The target is a putative transcriptional regulator from Acetomicrobium, or possibly one domain of it: MSLGVRIKRLRHLRGLTQRELATMVGVSPGYIQALESNKRTGSLELMRKLADALGTDLSSLLDEAQRKQSKVYLDDLLSDEGTEIWYKGRKLDPRDTAMLARILDAILEHRLGE

The starting antibody Fv, numbered sequentially along each chain, is: VH: QVQLVESGGGLVQPGGSLRLSCAASGFTFSSHFMSWVRQAPGKGLEWVSAIARDPSYTYYADSVKGRFTISRDNSKNTLYLQMNSLRAEDTAVYYCARRPNDDDPNDDKEVWGQGTLVTVSS VL: QSALTQPASVSGSPGQSITISCTGTSSDIGSKYGASWYQQHPGKAPKLMIYGVNIRPSGVSNRFSGSKSGNTASLTISGLQAGDEADYYCSSPFGPETPGVFGTGTKVEIK

This is the structural model for those sequences.
């Protein structure tokens, strides 16, 4: 899981909007959006502020080896540009992942009768 | 139109249980942090409980911890509050509240229901 | 968790400005999670007027402004109008060390 997606997940758990988190750490909402999509890399000081705001420590926030997760958030995984997704020997590109998300939405929407 | 409708309130004896429901419509329920807020008659507001878009992350006021359980069913667009071991001081109007969409920088509106009355009395 | 302290009432004349104070601790109002303000007319659900100390949601008049100094948040209502007569609550939202808390409430009266 990329650092950007990890930040977004922790923000969701805290019930914070991008604007609220931006205010807490002294950046623009657009900067938070760029961090969460991995389009920007924040300074170490900003990462410390983010860890504090999100109720975690810096090492936990930066630990990419935190592989022991009991949950996989497919919407986060499919939108994470920092993580390659391979299926049956083929790398999924952004069009593949967007199509997959629409298919998953349709499946979940229609499962009510089963 | 965005709407939250609470139900399940009523009269109950001390030590009893009730389950409140909050039916959501007109928006993507699964993208919102949700909460319950109560107001005793003639009194101020009190946060009761909150739940993240991931239902396994829940938050409680100390006054209800261990007695109340918040849950949500994102496939049914419904928020719940299970209230056990009710006390007279739990008597209040219970509001369901929706935080803005977590990922929409242009959504900064909270939405509240009309409330449902819970009366705990012998 | 004790409620945040607000004056029981504040009054003003039409067109005037008033300020409502909200005092808490370093773990709620003084924390980085900010402060919010809610307006409640009799028999109605509360309406969010200010969040993040000083941010107005879309559709809230710029006559409402918020600020914070230390452990005290303030709501200022300028250009008082009859429709501003209501109860006002400050709030500190849920956080890692904070279960969420409302203030005691302030009745705004137009005289």
């Amino acid at each position: 899981m990329s650092l950007g997606v990890r930040i977004k997940r922790l923000r969701h758990l805290r019930g914070l909007t991008q604007r609220e988190l931006a205010t807490m750490v002294g950046v623009s909402p657009g900067y938070i959006q760029a961090l969460e999509s991995n389009k920007r890399t924040g300074s170490l000081e900003l990462m410390r502020k983010l860890a504090d705001a999100l109720g975690t420590d810096l090492s936990s926030l930066l630990d990419e080896a935190q592989r022991k997760q009991s949950k996989v958030y497919l919407d986060d995984l499919l939108s994470d540009e920092g993580t390659e997704i391979w299926y049956k020997g083929r790398k999924l590109d952004p069009r593949d992942t967007a199509m997959l998300a629409r298919i998953l939405d349709a499946i979940l929407e229609h499962r009510l009768g089963e | 139109q965005v709407q939250l409708v609470e139900s399940g309130g009523g009269l109950v004896q001390p030590g009893g249980s009730l389950r409140l429901s909050c039916a959501a419509s007109g928006f993507t329920f699964s993208s919102h942090f949700m909460s319950w807020v109560r107001q005793a008659p003639g009194k101020g507001l009190e946060w009761v409980s909150a739940i993240a878009r991931d239902p396994s992350y829940t938050y409680y006021a100390d006054s209800v911890k261990g007695r109340f359980t918040i849950s949500r069913d994102n496939s049914k667009n419904t928020l719940y509050l299970q209230m056990n071991s009710l006390r007279a001081e739990d008597t209040a109007v219970y509001y369901c509240a929706r935080r803005p969409n977590d990922d929409d920088p242009n959504d900064d509106k909270e939405v509240w229901g009309q409330g449902t009355l819970v009366t705990v009395s012998s | 968790q004790s409620a945040l302290t607000q004056p029981a009432s504040v009054s003003g004349s039409p067109g005037q400005s008033i300020t409502i104070s909200c005092t808490g601790t370093s773990s709620d109002i003084g924390s980085k999670y900010g402060a919010s303000w809610y307006q409640q007319h009799p028999g109605k659900a509360p309406k969010l007027m200010i969040y993040g100390v000083n941010i107005r949601p879309s559709g809230v008049s710029n006559r409402f402004s918020g600020s914070k100094s230390g452990n005290t948040a303030s709501l200022t209502i300028s250009g008082l109008q009859a429709g501003d007569e209501a109860d006002y609550y400050c709030s500190s939202p849920f956080g890692p060390e904070t279960p969420g808390v409302f203030g005691t409430g302030t009745k705004v009266e137009i005289k």

All structures and outcomes here are computed predictions, and none has been measured in the laboratory.

Where heavy-chain D103N is made, the binder's predicted affinity slips. Asp103, in CDR-H3, forms a salt bridge with target Arg11 and a hydrogen bond to target His12. The mutant has no reliable pose, which suggests that the charge is worth keeping despite its proximity to target Glu36.

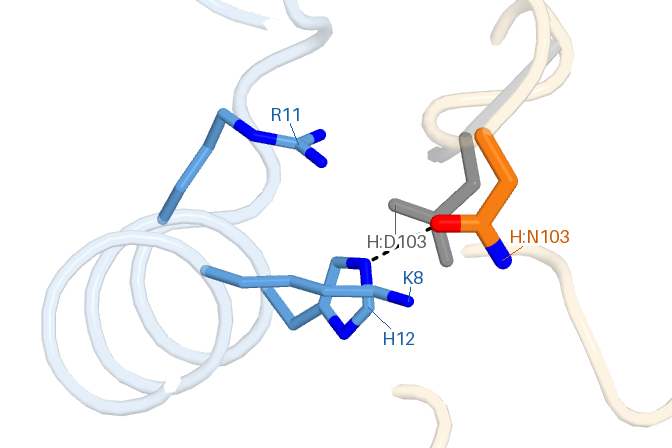
Heavy-chain D103N beside target Lys8, Arg11 and His12, with the old side chain gray, the new one orange and target residues blue. The close-ups each come from a single predicted structure, whose polar contacts are dashed; the text goes by what most predictions agree on, which may be fewer bonds.

Relative to the baseline, the mutant with light-chain V53D and F94G is predicted to bind better. Neither position, in CDR-L2 and CDR-L3 respectively, steadily touches the target before or after, and light-chain Lys32 stops packing on target Asp52. The contacts do not explain the gain. Both replacements enter the baseline.

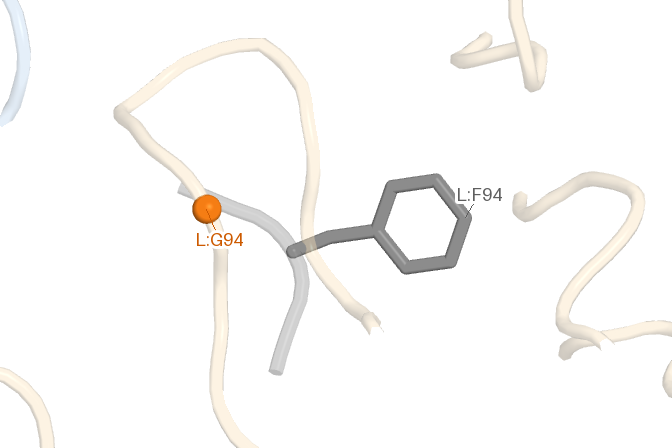
Light-chain F94G, with no target residue near enough to draw.

For heavy-chain Y57D and D103Y with light-chain Y33W, the prediction is much worse binding. In the baseline, heavy-chain Tyr57 lies against target Leu13, light-chain Tyr33 lies against target Met24, and heavy-chain Asp103 pairs with target Arg11. All these contacts are put at risk together, and no dependable pose emerges to separate the effects.

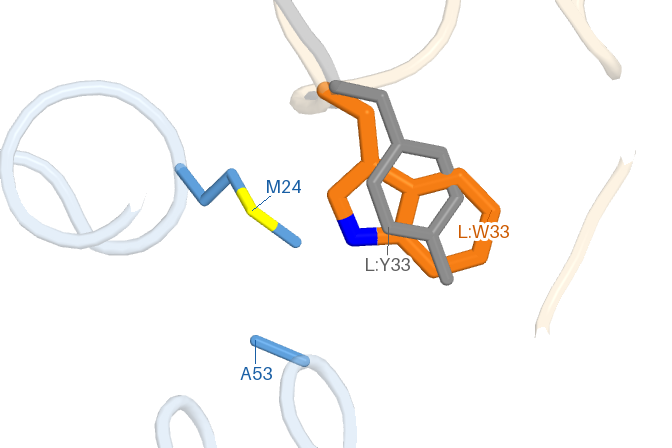
Light-chain Y33W with target Met24 and Ala53.

Should heavy-chain Y59N be adopted, the target is expected to be held more weakly. Tyr59, in CDR-H2, hydrogen-bonds to the backbone of target Leu13, whereas asparagine makes no lasting contact, probably because it is too short. Light-chain Ile55 also loses its packing on target Arg19.

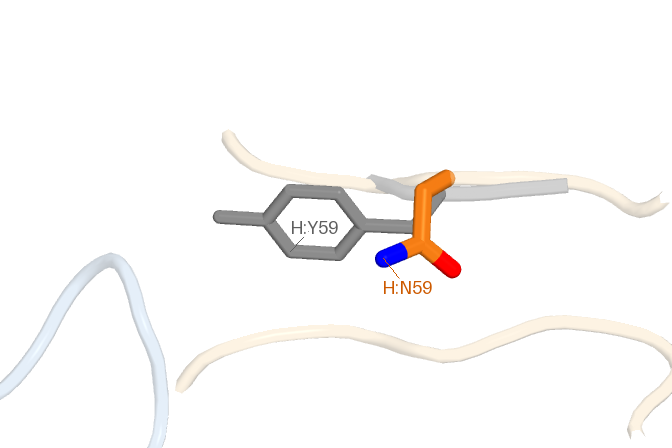
Heavy-chain Y59N, with no target residue within drawing range.

Where light-chain K32M, G52N and P96W are made, predicted affinity drops sharply. Lys32 rests on target Met24, Gly52 grazes target Glu20 and Thr23, and Pro96 grazes target Arg14 and Gly55. Larger residues at the latter two positions may crowd the interface, but the mutant's pose is too uncertain to confirm this.

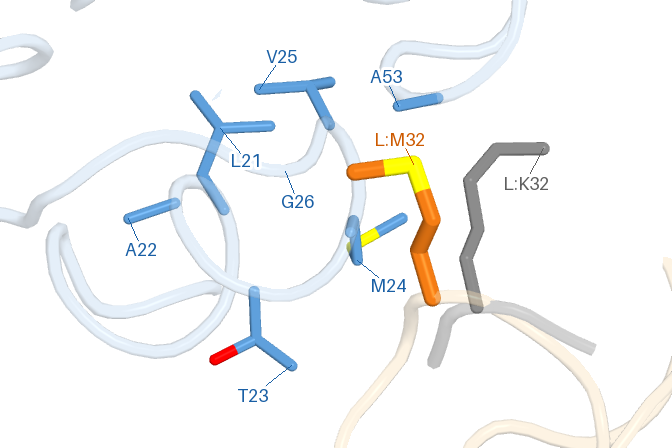
Light-chain K32M with target Leu21 through Gly26 and Ala53.

Compared with the baseline, heavy-chain D54Q and Y59D with light-chain I55Y are predicted to bind far worse. Heavy-chain Asp54 only brushes target Arg9 and Leu13, while light-chain Ile55 packs against target Arg19. The mutant cannot be placed with confidence. Removing heavy-chain Tyr59, already unfavorable alone, plausibly contributes.

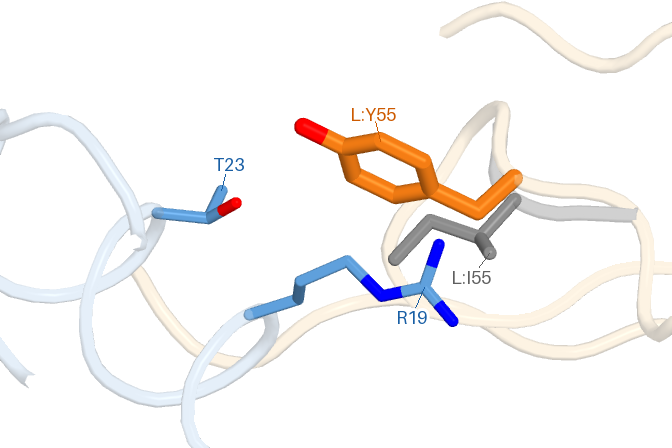
Light-chain I55Y with target Arg19 and Thr23.

For heavy-chain A52R, the computed call is much worse. Ala52, in CDR-H2, sits against target Leu13, and the mutant yields no reliable complex. A long, positive side chain probably fits poorly in this close nonpolar contact, particularly with target Arg14 nearby.

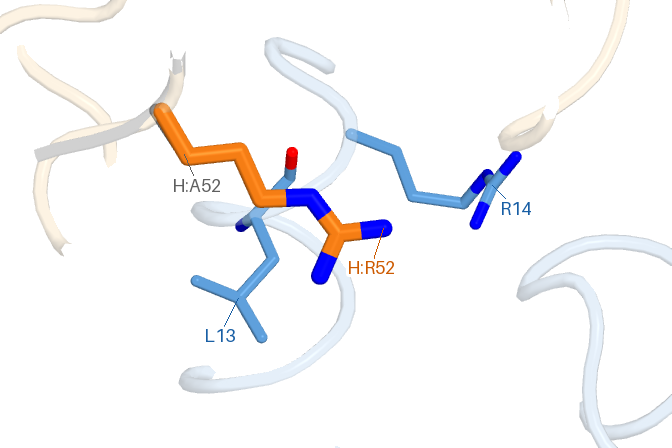
Heavy-chain A52R with target Leu13 and Arg14.

With light-chain P96S, the target is expected to be held more tightly. Serine, like the proline before it, makes only a glancing contact with target Arg14. However, light-chain Tyr33 now packs on and hydrogen-bonds to that arginine, and light-chain Tyr51 gains packing on target Thr17. The benefit appears indirect, perhaps because a more flexible CDR-L3 lets its neighbors settle. P96S joins the baseline.

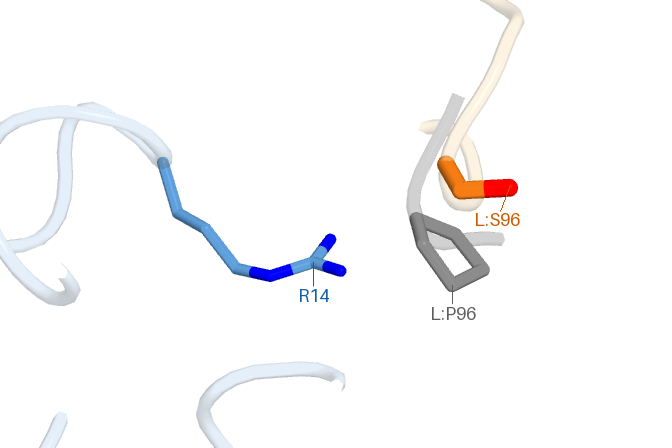
Light-chain P96S with target Arg14.

Where heavy-chain A52S and R53Q are combined with light-chain G34P, modelled affinity declines. In the heavy chain, Ser52 loses the alanine's contact with target Leu13, and Gln53 only skims target His12, on which the arginine packs. Light-chain Pro34 gains packing on target Glu20 and Met24, but the pose shifts and light-chain Tyr33 no longer packs on target Arg14. No single replacement can be blamed from this mutant.

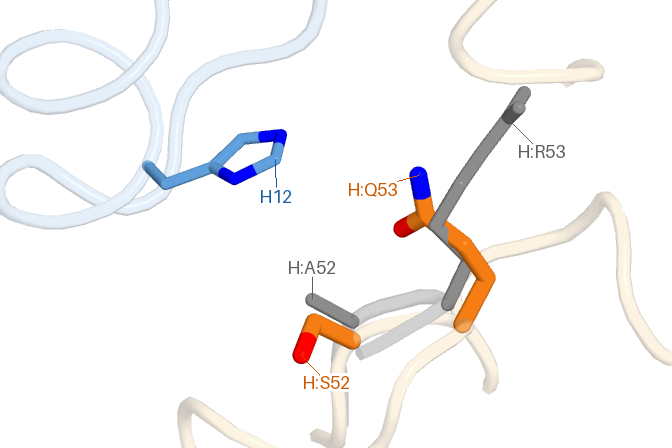
Heavy-chain R53Q and A52S with target His12.

Relative to the baseline, heavy-chain Y57K, N101D and D103T are predicted to bind much worse. They remove the ring on target Leu13, alter a marginal contact with target Thr17 and give up the charge facing target Arg11. No trustworthy pose results, and the new aspartate evidently does not rescue binding in this combination.

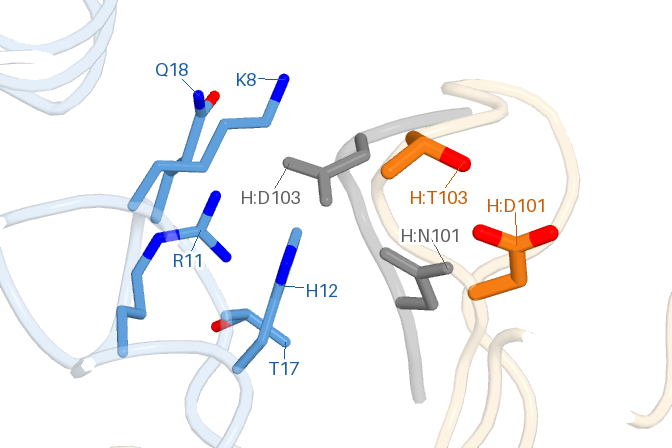
Heavy-chain D103T and N101D with target Lys8, Arg11, His12, Thr17 and Gln18.

For heavy-chain D108G with light-chain K32T and Y33T, the predicted result is far worse. Heavy-chain Asp108 has no stable target contact, but the two CDR-L1 residues are well engaged. Lys32 forms a salt bridge with target Asp52 and packs on target Met24 and Ala53, while Tyr33 hydrogen-bonds to target Arg14 and the Ala53 backbone. Threonines may be too short to cover this surface, although the mutant gives no firm pose to inspect.

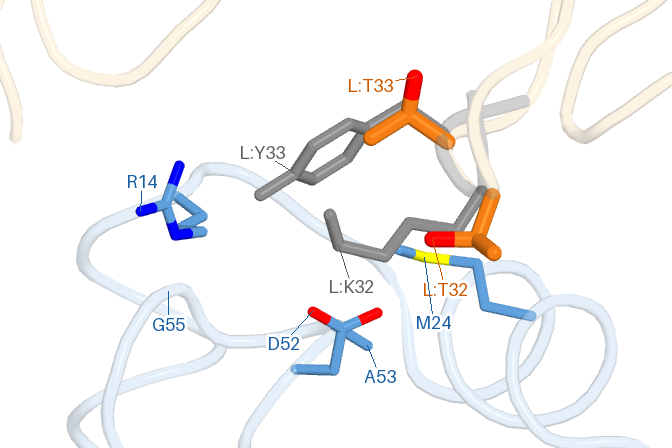
Light-chain K32T and Y33T with target Arg14, Met24, Asp52, Ala53 and Gly55.

Should light-chain G34P, P93H and G95S be adopted, the target is predicted to be held more tightly. Pro34 packs on target Leu16, Glu20 and Met24, and His93 packs on target Leu16 and hydrogen-bonds to the target Arg14 backbone. Neither original residue makes steady contact. Ser95, like the glycine, only grazes target Arg14. Elsewhere, the light-chain Gly94 backbone gains a hydrogen bond to target Arg14, and heavy-chain Asp54 gains a salt bridge with target Lys71. Better coverage around target Leu16 is a likely explanation, and all three replacements are carried forward.

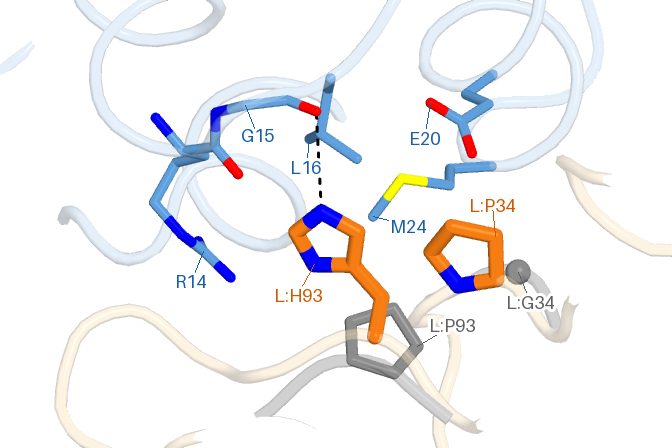
Light-chain G34P and P93H with target Arg14, Gly15, Leu16, Glu20 and Met24.

Where heavy-chain R53Q is made alone, predicted affinity is essentially preserved. Glutamine keeps the packing on target His12 but loses the hydrogen bond, which therefore seems dispensable. This points tentatively to A52S in the earlier mutant carrying both, although the baseline has since changed. Arg53 is retained.

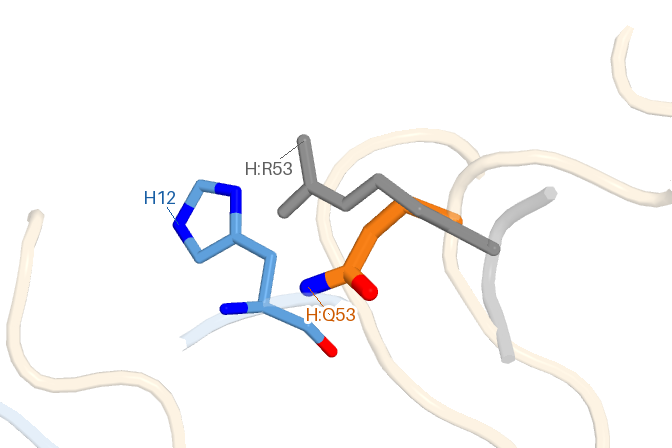
Heavy-chain R53Q with target His12.

Against the baseline, heavy-chain R99F and D103Q are predicted to bind far worse. Arg99 forms a salt bridge with target Glu20 and a hydrogen bond to the target Gly15 backbone, neither of which a phenylalanine side chain can supply. Glutamine cannot replace the charge pairing with target Arg11. Losing both CDR-H3 salt bridges probably explains why no convincing pose is found.

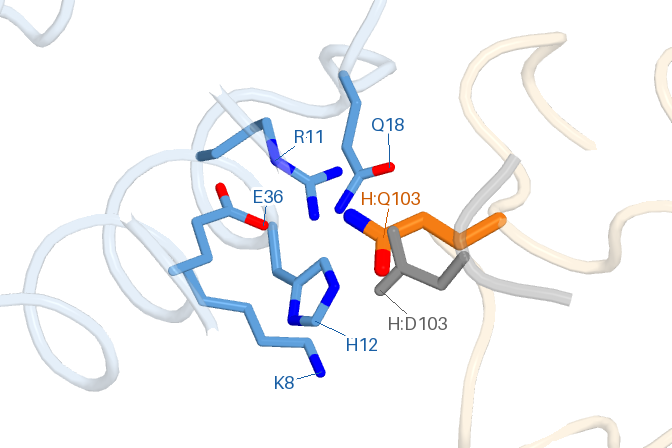
Heavy-chain D103Q with target Lys8, Arg11, His12, Gln18 and Glu36.

For heavy-chain D54A and Y57P with light-chain G94Y, the computed call is worse. Heavy-chain Ala54 loses the salt bridge with target Lys71, and Pro57 still touches target Leu13 but no longer reaches Lys71. Light-chain Tyr94 lacks the glycine's backbone hydrogen bond to target Arg14. Any of these losses could contribute.

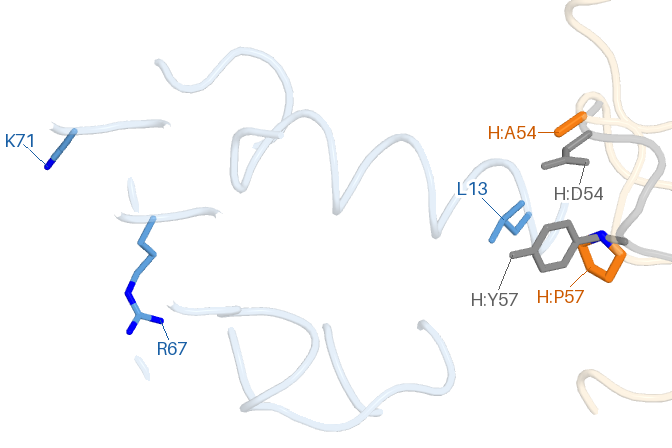
Heavy-chain Y57P and D54A with target Leu13, Arg67 and Lys71.

With light-chain K32Y, N54S and T98N, a tighter hold on the target is expected. Tyr32 gives up the salt bridge with target Asp52 but still packs there and on target Ala53, adds packing on target Met24, and hydrogen-bonds through its backbone to target Arg14. Neighboring Tyr33 stops packing on Arg14 and Met24. Ser54 loses a faint contact with target Thr23, and position 98 makes no steady contact either way. The broad ring of Tyr32 is the likeliest contributor, though it is not tested alone. All three enter the baseline.

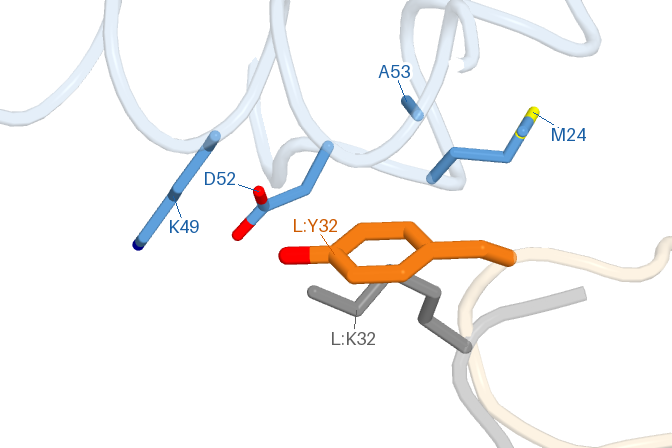
Light-chain K32Y with target Met24, Lys49, Asp52 and Ala53.

Where light-chain P34L is made, predicted affinity falls. Leucine keeps contact with target Glu20 and Met24 but exchanges Leu16 for Thr23, and light-chain Tyr32 loses its backbone hydrogen bond to target Arg14. The compact, rigid proline probably holds CDR-L1 in a more suitable shape.

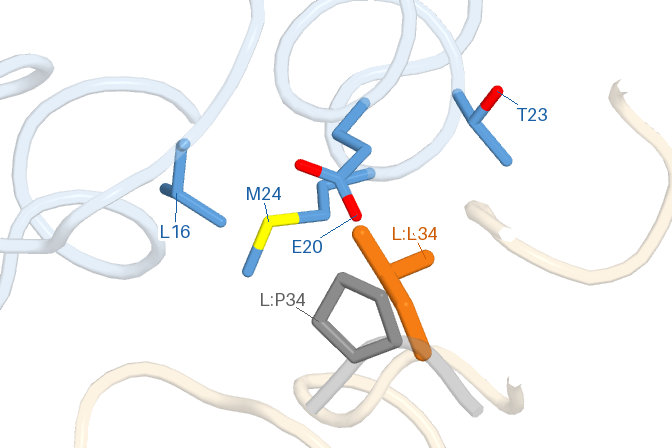
Light-chain P34L with target Leu16, Glu20, Thr23 and Met24.

The best design keeps the starting heavy chain and carries light-chain K32Y, G34P, V53D, N54S, P93H, F94G, G95S, P96S and T98N. It has a confidently modelled interface and is predicted to bind far better than the start.

Its sequence is: VH: QVQLVESGGGLVQPGGSLRLSCAASGFTFSSHFMSWVRQAPGKGLEWVSAIARDPSYTYYADSVKGRFTISRDNSKNTLYLQMNSLRAEDTAVYYCARRPNDDDPNDDKEVWGQGTLVTVSS VL: QSALTQPASVSGSPGQSITISCTGTSSDIGSYYPASWYQQHPGKAPKLMIYGDSIRPSGVSNRFSGSKSGNTASLTISGLQAGDEADYYCSSHGSSENPGVFGTGTKVEIK

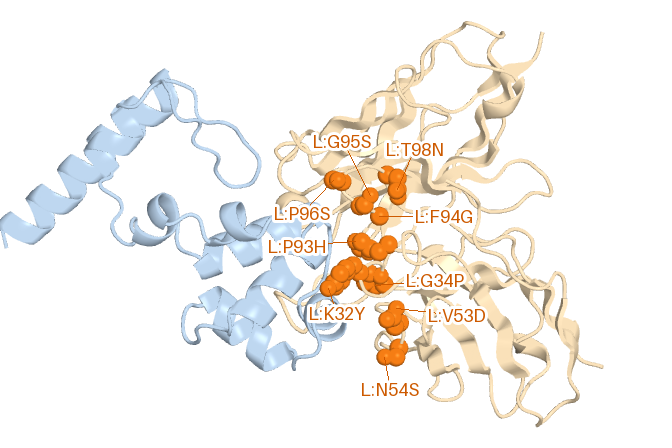
The final complex, with the target pale blue, the binder pale orange and side chains that differ from the start as orange spheres.

The predictions favor a binder centered on the target loop from Gly15 to Thr17 and its flanking helices. In the heavy chain, they favor negative Asp103 facing target Arg11 and His12 and, less directly tested, positive Arg99 facing target Glu20. Target Leu13 appears to suit small, nonpolar Ala52, aromatic Tyr57 and the long hydrogen-bonding reach of Tyr59. Position 53 tolerates glutamine.

In the light chain, the predictions favor aromatic Tyr32 over target Met24, Asp52 and Ala53, with compact Pro34 and hydrogen-bonding His93 against target Leu16. They also favor small residues at positions 94 and 96, near target Arg14. Of these, only the preferences at 34 and 96 are tested singly.

The replacements to avoid, on these predictions, are those that neutralize heavy-chain Asp103, shorten heavy-chain Tyr59, put a large charged residue at heavy-chain 52 or exchange light-chain Pro34 for leucine.